User: The target is antitoxin HicB from Sutterellaceae: MFYGLKTEVVDGKVMCTCRDIPECVYDAPTVEEGEKFAAQAFPAALELFYRRKRAIIPLPSPLQEGEIPIRVPTRVQGKILLWNYMIENRYRLSDLSRLLNISATQVQRFVDLSKDGASMEAIDDALDVLGAHFTLTLQKR

The starting nanobody, numbered sequentially, is: QVQLVETGGGLVQPGGSLRLSCTASGFIYGFNYMTWYRQAPGKQRELVAVINSISGATNYTDSVRGRFTISRDNTKNMVYLQMNSLKPEDTAVYYCNVPMSDSWGQGTQVTVSS

The two are predicted to dock like this:
Amino acid sequence: MFYGLKTEVVDGKVMCTCRDIPECVYDAPTVEEGEKFAAQAFPAALELFYRRKRAIIPLPSPLQEGEIPIRVPTRVQGKILLWNYMIENRYRLSDLSRLLNISATQVQRFVDLSKDGASMEAIDDALDVLGAHFTLTLQKR
Amino acid sequence: QVQLVETGGGLVQPGGSLRLSCTASGFIYGFNYMTWYRQAPGKQRELVAVINSISGATNYTDSVRGRFTISRDNTKNMVYLQMNSLKPEDTAVYYCNVPMSDSWGQGTQVTVSS
């Protein structure tokens, strides 16, 4: 899962944007640092402006020419897919809490993109009780 | 290196107002993303509000929507949280945070009590 980073030099700063995440706008001293910052900035924007609004998290569009591909961590990708699956199928976090017999606080860790608490296996197990599973593919760089 | 300082907390009666301020003491790229969190005794830290001052995007947790307003003064490098119609359940230590740095200040106590 790769989001496109756009960069533009404005007033001696590198302005960084993401076409698929319009709320995510920031500055950096160089393109290299703008790319490095994206690893934190993109998940933060997805959490703060989409998941916390109980909205579908936007998936990346196909990369356009001149965009830098930004890979989000695999565990974050898993949480995005779990969250969107729940919203699309009208599951609530309380349903997941009941089906897995875990606390509401623990269930939050499965979908909160800013937290480290859930393993990929735990996220896949959560999908299992909701009628889905991950499949894994390898993509050569 | 960024140090965050929260100010403006205090004791206020229900229905009252407070304005919290957050200042970053140092240069940081990405300071356009600022959040307010709060933590009540015995509870986990929770999101209150977020602003991206370049895009103009904001968000609030449901319990404060319509009562709290986050804003930024780019000329002073400050972020504000205007808290109106305060309730006893708003009693907490309020923290500001820059999401990209995972840095936190000492917080400012807000107490809403008759």
């Amino acid at each position: 899962m790769f989001y496109g980073l756009k960069t533009e030099v404005v007033d001696g700063k590198v302005m960084c944007t993401c076409r698929d995440i319009p709320e995510c706008v920031y500055d950096a001293p160089t393109v290299e640092e703008g790319e490095k910052f994206a690893a934190q900035a993109f998940p933060a924007a997805l959490e703060l402006f989409y998941r916390r609004k109980r909205a579908i998290i936007p998936l990346p569009s196909p990369l356009q020419e001149g965009e830098i591909p930004i890979r989000v961590p695999t565990r974050v990708q898993g949480k995005i897919l779990l969250w969107n699956y729940m919203i699309e199928n009208r599951y609530r976090l309380s349903d997941l809490s009941r089906l897995l017999n875990i606390s509401a606080t623990q269930v939050q860790r499965f979908v909160d993109l800013s937290k480290d608490g859930a393993s990929m296996e735990a996220i896949d197990d959560a999908l299992d009780v909701l009628g889905a599973h991950f499949t894994l593919t390898l993509q050569k760089r | 290196q960024v140090q965050l300082v929260e100010t403006g907390g205090g004791l206020v009666q229900p229905g009252g107002s407070l304005r919290l301020s957050c200042t970053a003491s140092g240069f940081i790229y990405g300071f356009n993303y600022m959040t307010w969190y709060r933590q009540a005794p015995g509870k986990q830290r929770e999101l209150v509000a977020v602003i991206n001052s370049i895009s103009g995007a904001t968000n609030y947790t449901d319990s404060v929507r319509g009562r709290f307003t986050i804003s930024r003064d780019n000329t002073k490098n400050m972020v504000y949280l205007q808290m109106n119609s305060l309730k006893p359940e708003d009693t907490a230590v309020y923290y500001c945070n820059v999401p990209m740095s995972d840095s936190w200040g000492q917080g400012t106590q807000v107490t809403v009590s008759s």

Expert: All structures and changes in binding described here are computed, not measured.

User: What does Pro99→Tyr in the binder's CDR3 do?

Expert: Predicted affinity is much higher. Proline only grazes the target's Leu48, whereas tyrosine rests against both Leu48 and Ala44, probably because its ring reaches farther across this nonpolar helical surface. Nearby contacts shift too, with the binder's Tyr33 replacing Thr35 against Leu48. This design becomes the incumbent.

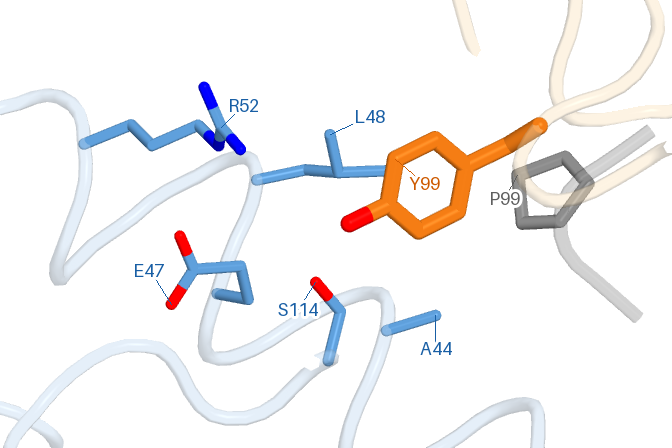
Pro99→Tyr beside target Ala44 and Leu48, with the old side chain gray, the new one orange and target residues blue. In every panel, a dashed line is a polar contact in that particular model; the text follows the consensus of the predictions, so the two can differ.

User: How about Tyr29→Phe/Asn32→Asp in CDR1, together with Met100→Trp in CDR3?

Expert: The combination is predicted to weaken binding greatly and is dropped. In the incumbent, Tyr29 lies against the target's Asp27, Ala28 and Pro29, Asn32 brushes target residues 25 to 27, and Met100 has no consistent partner. Asp32 might be repelled by Asp27, but the variant cannot be placed reliably, and no mutation is isolated.

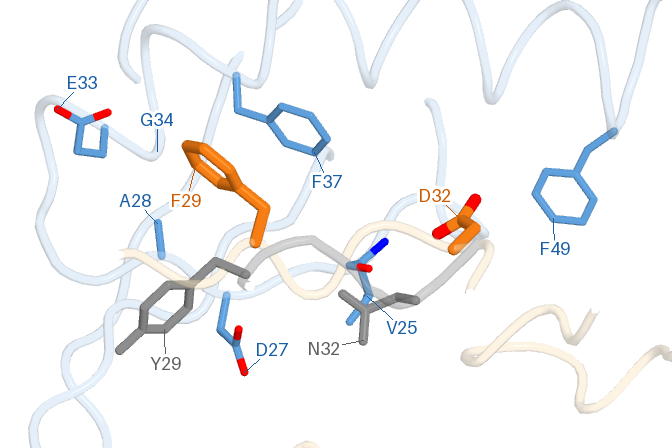
Tyr29→Phe/Asn32→Asp, with target Val25, Asp27, Ala28 and Phe37.

User: What happens with Tyr99→Ile?

Expert: Predicted affinity is far lower, so Tyr99 stays. Isoleucine keeps the contact with the target's Leu48 but loses Ala44, and gains elsewhere in CDR1 and CDR2 do not compensate. Hydrophobicity alone seems insufficient here without the ring's reach.

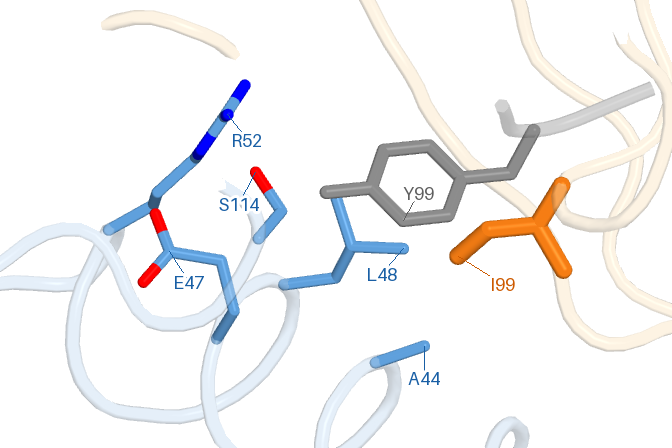
Tyr99→Ile near target Ala44 and Leu48.

User: And Tyr33→Asn/Val50→Leu/Tyr99→Arg, one in each CDR?

Expert: These are predicted to weaken binding sharply, leaving the incumbent in place. All three original residues touch the target's Leu48, with Tyr33 also meeting Ala45, Val50 meeting Phe49, and Tyr99 meeting Ala44. No dependable arrangement emerges for the variant, but trading two rings for polar groups plausibly spoils this hydrophobic cluster.

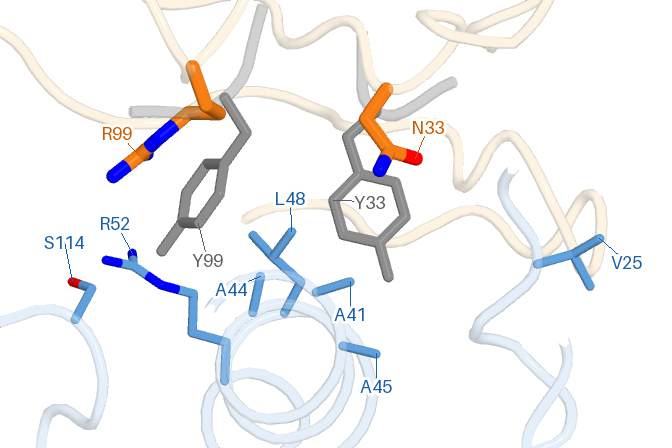
Tyr33→Asn/Tyr99→Arg, overlaid on the earlier design's pose, with target Ala44, Ala45 and Leu48.

User: What about Phe31→Tyr in CDR1 with Ser53→Thr/Ala57→Phe in CDR2?

Expert: Predicted affinity is higher, and all three carry forward. Phe31 has no regular partner, while Tyr31 meets the target's Gln40, Ala41 and Ala44. Phe57 keeps alanine's contacts with target Glu23 and Phe49 and adds Pro22. Neither residue at binder position 53 engages steadily. The binder's Tyr99 also gains a hydrogen bond to target Ser114, although Gly30 and Ser55 each lose one. Added ring contact may explain the gain, but the credit cannot be divided.

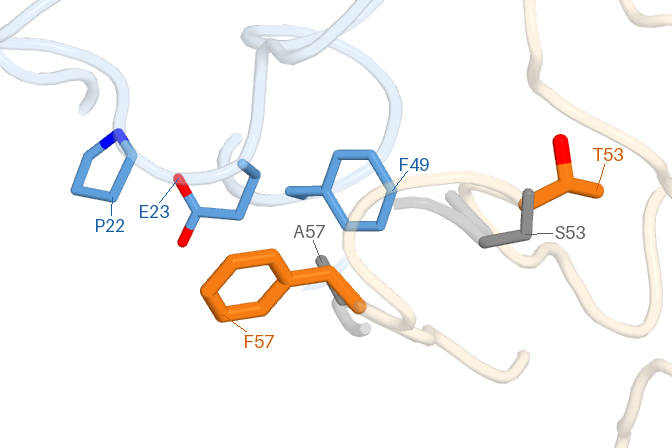
Ser53→Thr/Ala57→Phe, with target Pro22, Glu23 and Phe49.

User: How does Asn59→Val in CDR2 fare?

Expert: It is predicted to weaken binding considerably, so Asn59 remains. Asparagine hydrogen-bonds to the backbone of the target's Leu48 and touches Phe49 and Lys53. Valine touches Leu48 and Phe49, but its side chain cannot form that bond, a likely cause of the decline. The salt bridge between the binder's Asp62 and the target's Arg54 also disappears.

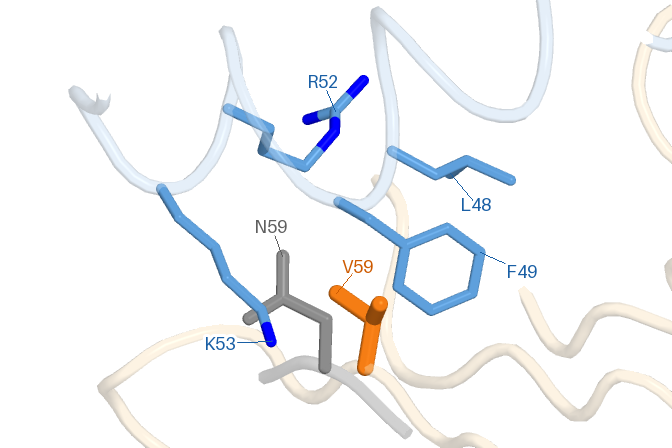
Asn59→Val among target Leu48, Phe49 and Lys53.

User: What comes of Ile54→Phe/Asn59→Asp, both in CDR2?

Expert: Predicted affinity is much lower, and neither is kept. Phe54 retains isoleucine's contacts with the target's Met15, Val25 and Asp27 but loses Tyr26. Asp59 forms a salt bridge with target Lys53, yet gives up the Leu48 backbone bond, and the binder's Asp62 again loses its salt bridge. Like valine, charged aspartate lacks a side-chain hydrogen-bond donor, which suggests a shared cause, though Phe54 may contribute.

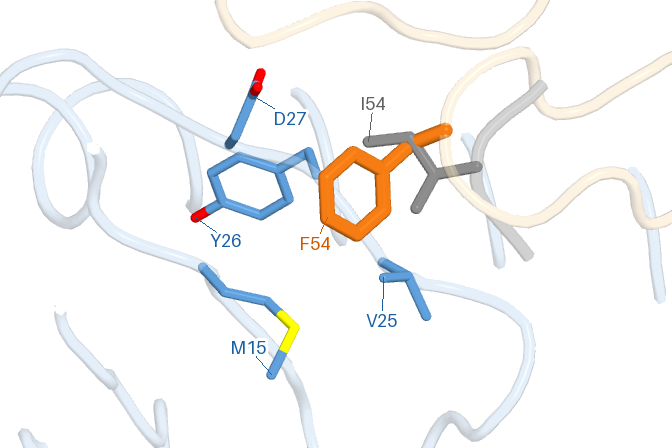
Ile54→Phe beside target Met15, Val25, Tyr26 and Asp27.

User: And Asn52→Thr/Phe57→Trp in the same loop?

Expert: The pair is predicted to weaken binding markedly and is set aside. The incumbent's Asn52 hydrogen-bonds to the backbone of target Glu23 and Val25, while Phe57 sits against Pro22, Glu23 and Phe49. Threonine may be too short or tryptophan too bulky, but the variant's position is too uncertain to tell.

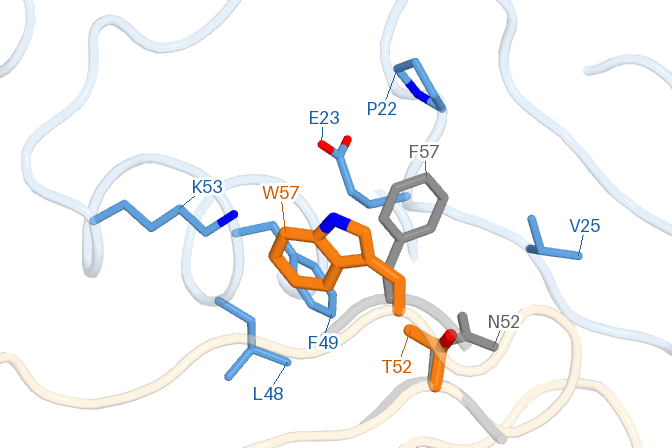
Asn52→Thr/Phe57→Trp, overlaid on the earlier design's pose, with target Pro22, Glu23, Val25 and Phe49.

User: What does Asn32→Asp/Tyr99→Arg do?

Expert: Predicted affinity is far lower, so the incumbent holds. Asn32 lightly touches the strand bearing the target's Asp27, and Tyr99 engages target Ala44, Leu48 and Ser114. The new contacts are unresolved. Either an acid near Asp27 or a charge on the nonpolar patch could be responsible.

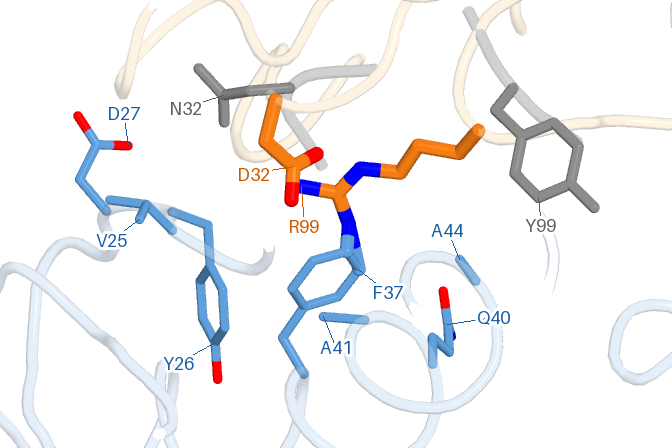
Asn32→Asp/Tyr99→Arg, with target Val25, Tyr26, Asp27 and Ala44.

User: How about Gly30→Asn/Ile54→Val/Thr58→Arg/Tyr99→Asn?

Expert: This set is predicted to weaken binding greatly and is discarded. Gly30 in CDR1 skims the target around Asp27 and Phe37, and Thr58 in CDR2 skims Phe49 and Lys53. Ile54 and Tyr99 make firmer contacts, on the target's strands and helix respectively. Shrinking those two could cost nonpolar contact, but without a trustworthy model of the complex, that is conjecture.

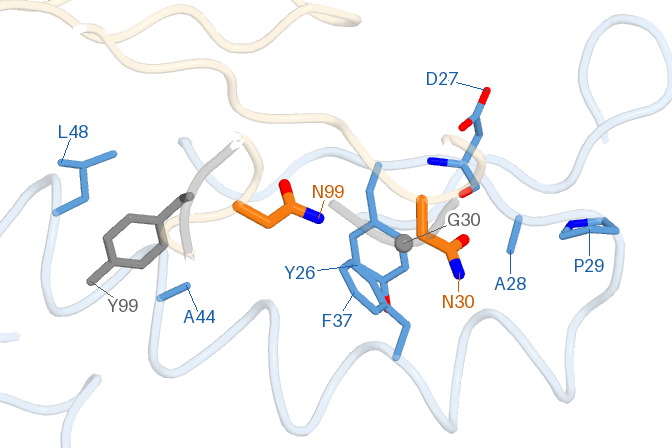
Gly30→Asn/Tyr99→Asn, with target Asp27, Phe37, Ala44 and Leu48.

User: What about Tyr31→Glu?

Expert: Predicted affinity is much lower, and Tyr31 is retained. Tyrosine lies along the target's Gln40, Ala41 and Ala44, while the glutamate variant finds no convincing placement. Since the earlier Phe31 managed without steady contact, the negative charge may matter more than the lost contacts.

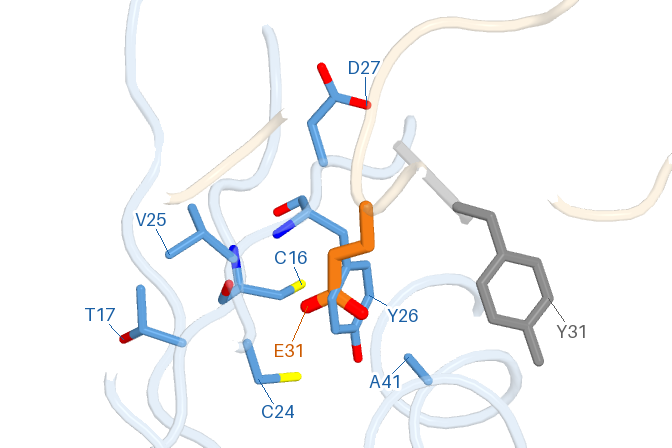
Tyr31→Glu, overlaid on the earlier design's pose, with target Tyr26, Asp27 and Ala41.

User: And Tyr31→Arg/Met100→Gln?

Expert: Together they are predicted to strengthen binding, giving a new incumbent. Arg31 gives up tyrosine's helix contacts and only brushes the target's Gln40. Where Met100 simply touches target Ser114, Gln100 hydrogen-bonds to its backbone. The binder's Gly30 also regains a hydrogen bond to target Asp27, and Asn32 settles against Tyr26. These gains may outweigh the loss, though neither mutation is tested alone.

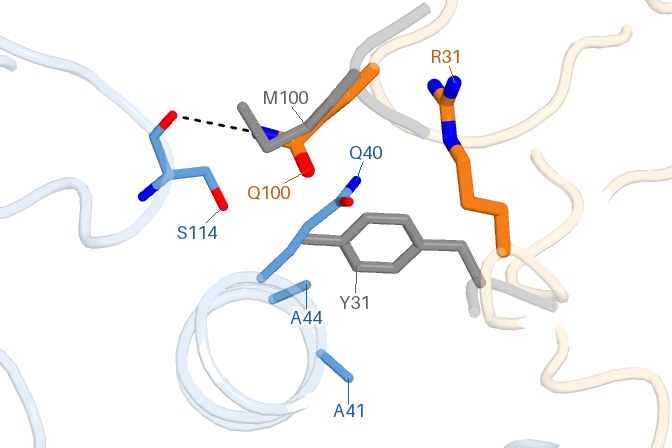
Tyr31→Arg/Met100→Gln, with target Gln40, Ala41, Ala44 and Ser114.

User: What happens with Phe57→Ala/Tyr99→Asp?

Expert: Predicted affinity is far lower, so both rings stay. Phe57 covers the target's Pro22, Glu23 and Phe49, and Tyr99 covers Ala44 and Leu48 while bonding to Ser114. The variant has no reliable binding geometry. Earlier designs accommodate Ala57, so suspicion falls more on Asp99, a short acid facing a nonpolar patch.

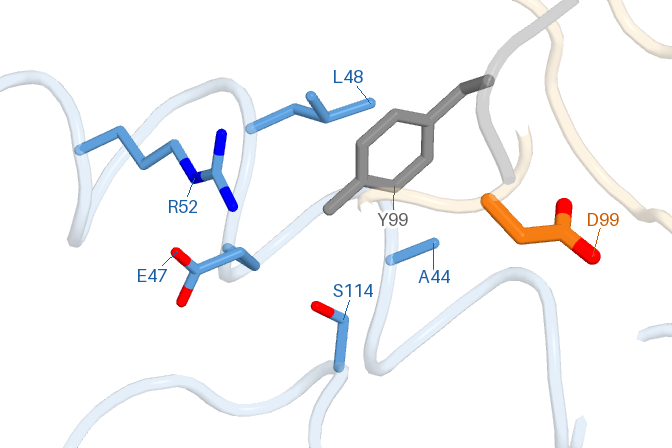
Tyr99→Asp near target Ala44, Glu47, Leu48 and Ser114.

User: How does Gly30→Tyr/Asn52→His/Ile54→Leu/Phe57→Tyr fare?

Expert: It is predicted to weaken binding severely, and the incumbent stands. Gly30 bonds through its backbone to the target's Asp27, Asn52 bonds to the Glu23 and Val25 backbone, and Ile54 and Phe57 lie against the same stretch. Larger side chains might disrupt this close fit, but the variant's contacts cannot be established.

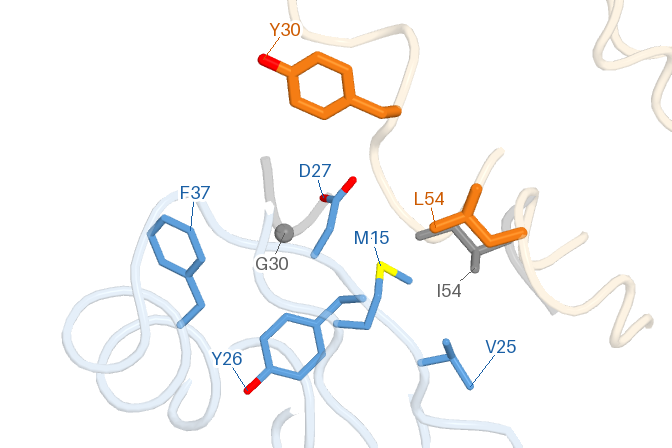
Gly30→Tyr/Ile54→Leu, overlaid on the earlier design's pose, with target Met15, Val25, Tyr26 and Asp27.

User: What about Arg31→Phe/Asn32→Ser/Tyr33→Phe/Ile54→Tyr?

Expert: Predicted affinity is higher, and this becomes the incumbent. Tyr54 keeps isoleucine's contacts with the target's Met15, Val25, Tyr26 and Asp27 and adds hydrogen bonds to Lys13 and Asp27. Ser32 preserves asparagine's bond to the target's Val25 backbone and its Tyr26 contact. Phe33 exchanges target Ala44 and Leu48 for Cys24 and Ala41, keeping Ala45 and Phe49. Phe31 loses arginine's faint contact with Gln40. Elsewhere, the binder's Ser55 regains its bond to target Glu23, while Gly30 loses one to Asp27. Tyr54's hydroxyl is a plausible contributor, but its effect is not isolated.

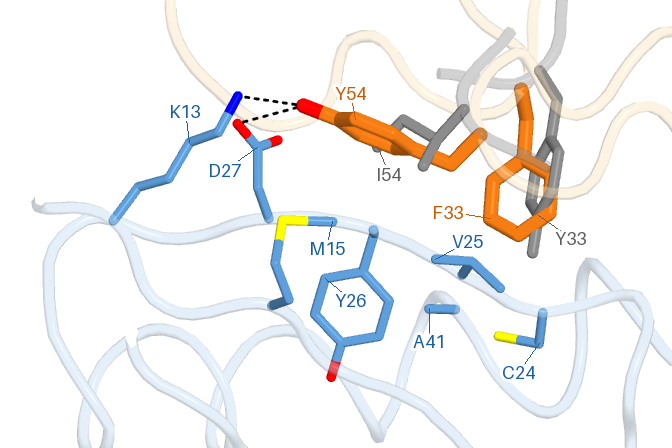
Tyr33→Phe/Ile54→Tyr, with target Lys13, Met15, Cys24, Asp27 and Ala41.

User: Which design is best overall, and what does this target want?

Expert: The design from that step is best, with a confidently modelled interface and much higher predicted affinity than the start: QVQLVETGGGLVQPGGSLRLSCTASGFIYGFSFMTWYRQAPGKQRELVAVINTYSGFTNYTDSVRGRFTISRDNTKNMVYLQMNSLKPEDTAVYYCNVYQSDSWGQGTQVTVSS

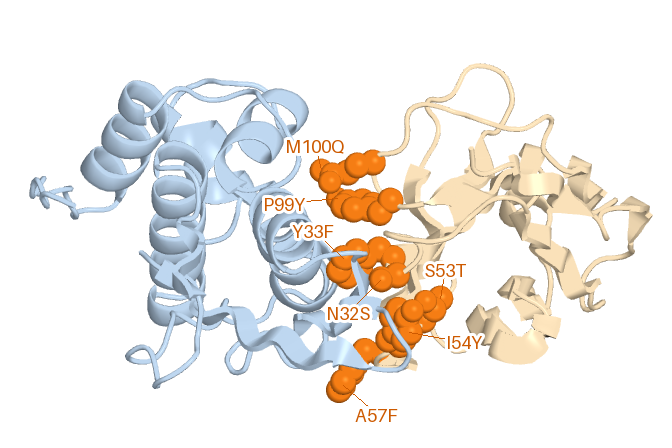
The final complex, with the target pale blue, the binder pale orange and side chains that differ from the start as orange spheres.

The predictions favor nonpolar cover for the target's helical patch from Ala41 to Phe49, supplied by the binder's Phe33, Val50, Phe57 and Tyr99. The evidence is clearest at position 99, where tyrosine far outperforms proline and isoleucine.

They also favor hydrogen bonds to exposed target backbone: Ser32, Asn52 and Ser55 along Glu23 to Val25, and Asn59 at Leu48. The binder's Tyr54 combines ring contact with bonds to target Lys13 and Asp27, and Tyr29 rests on Asp27 to Pro29.

They argue against replacing the binder's Asn59 with a side chain that cannot donate a hydrogen bond, and against glutamate at the otherwise tolerant position 31. Aspartate at 32, replacements for Asn52, and charged or small polar residues at 99 also look unfavorable, though these appear only alongside other mutations.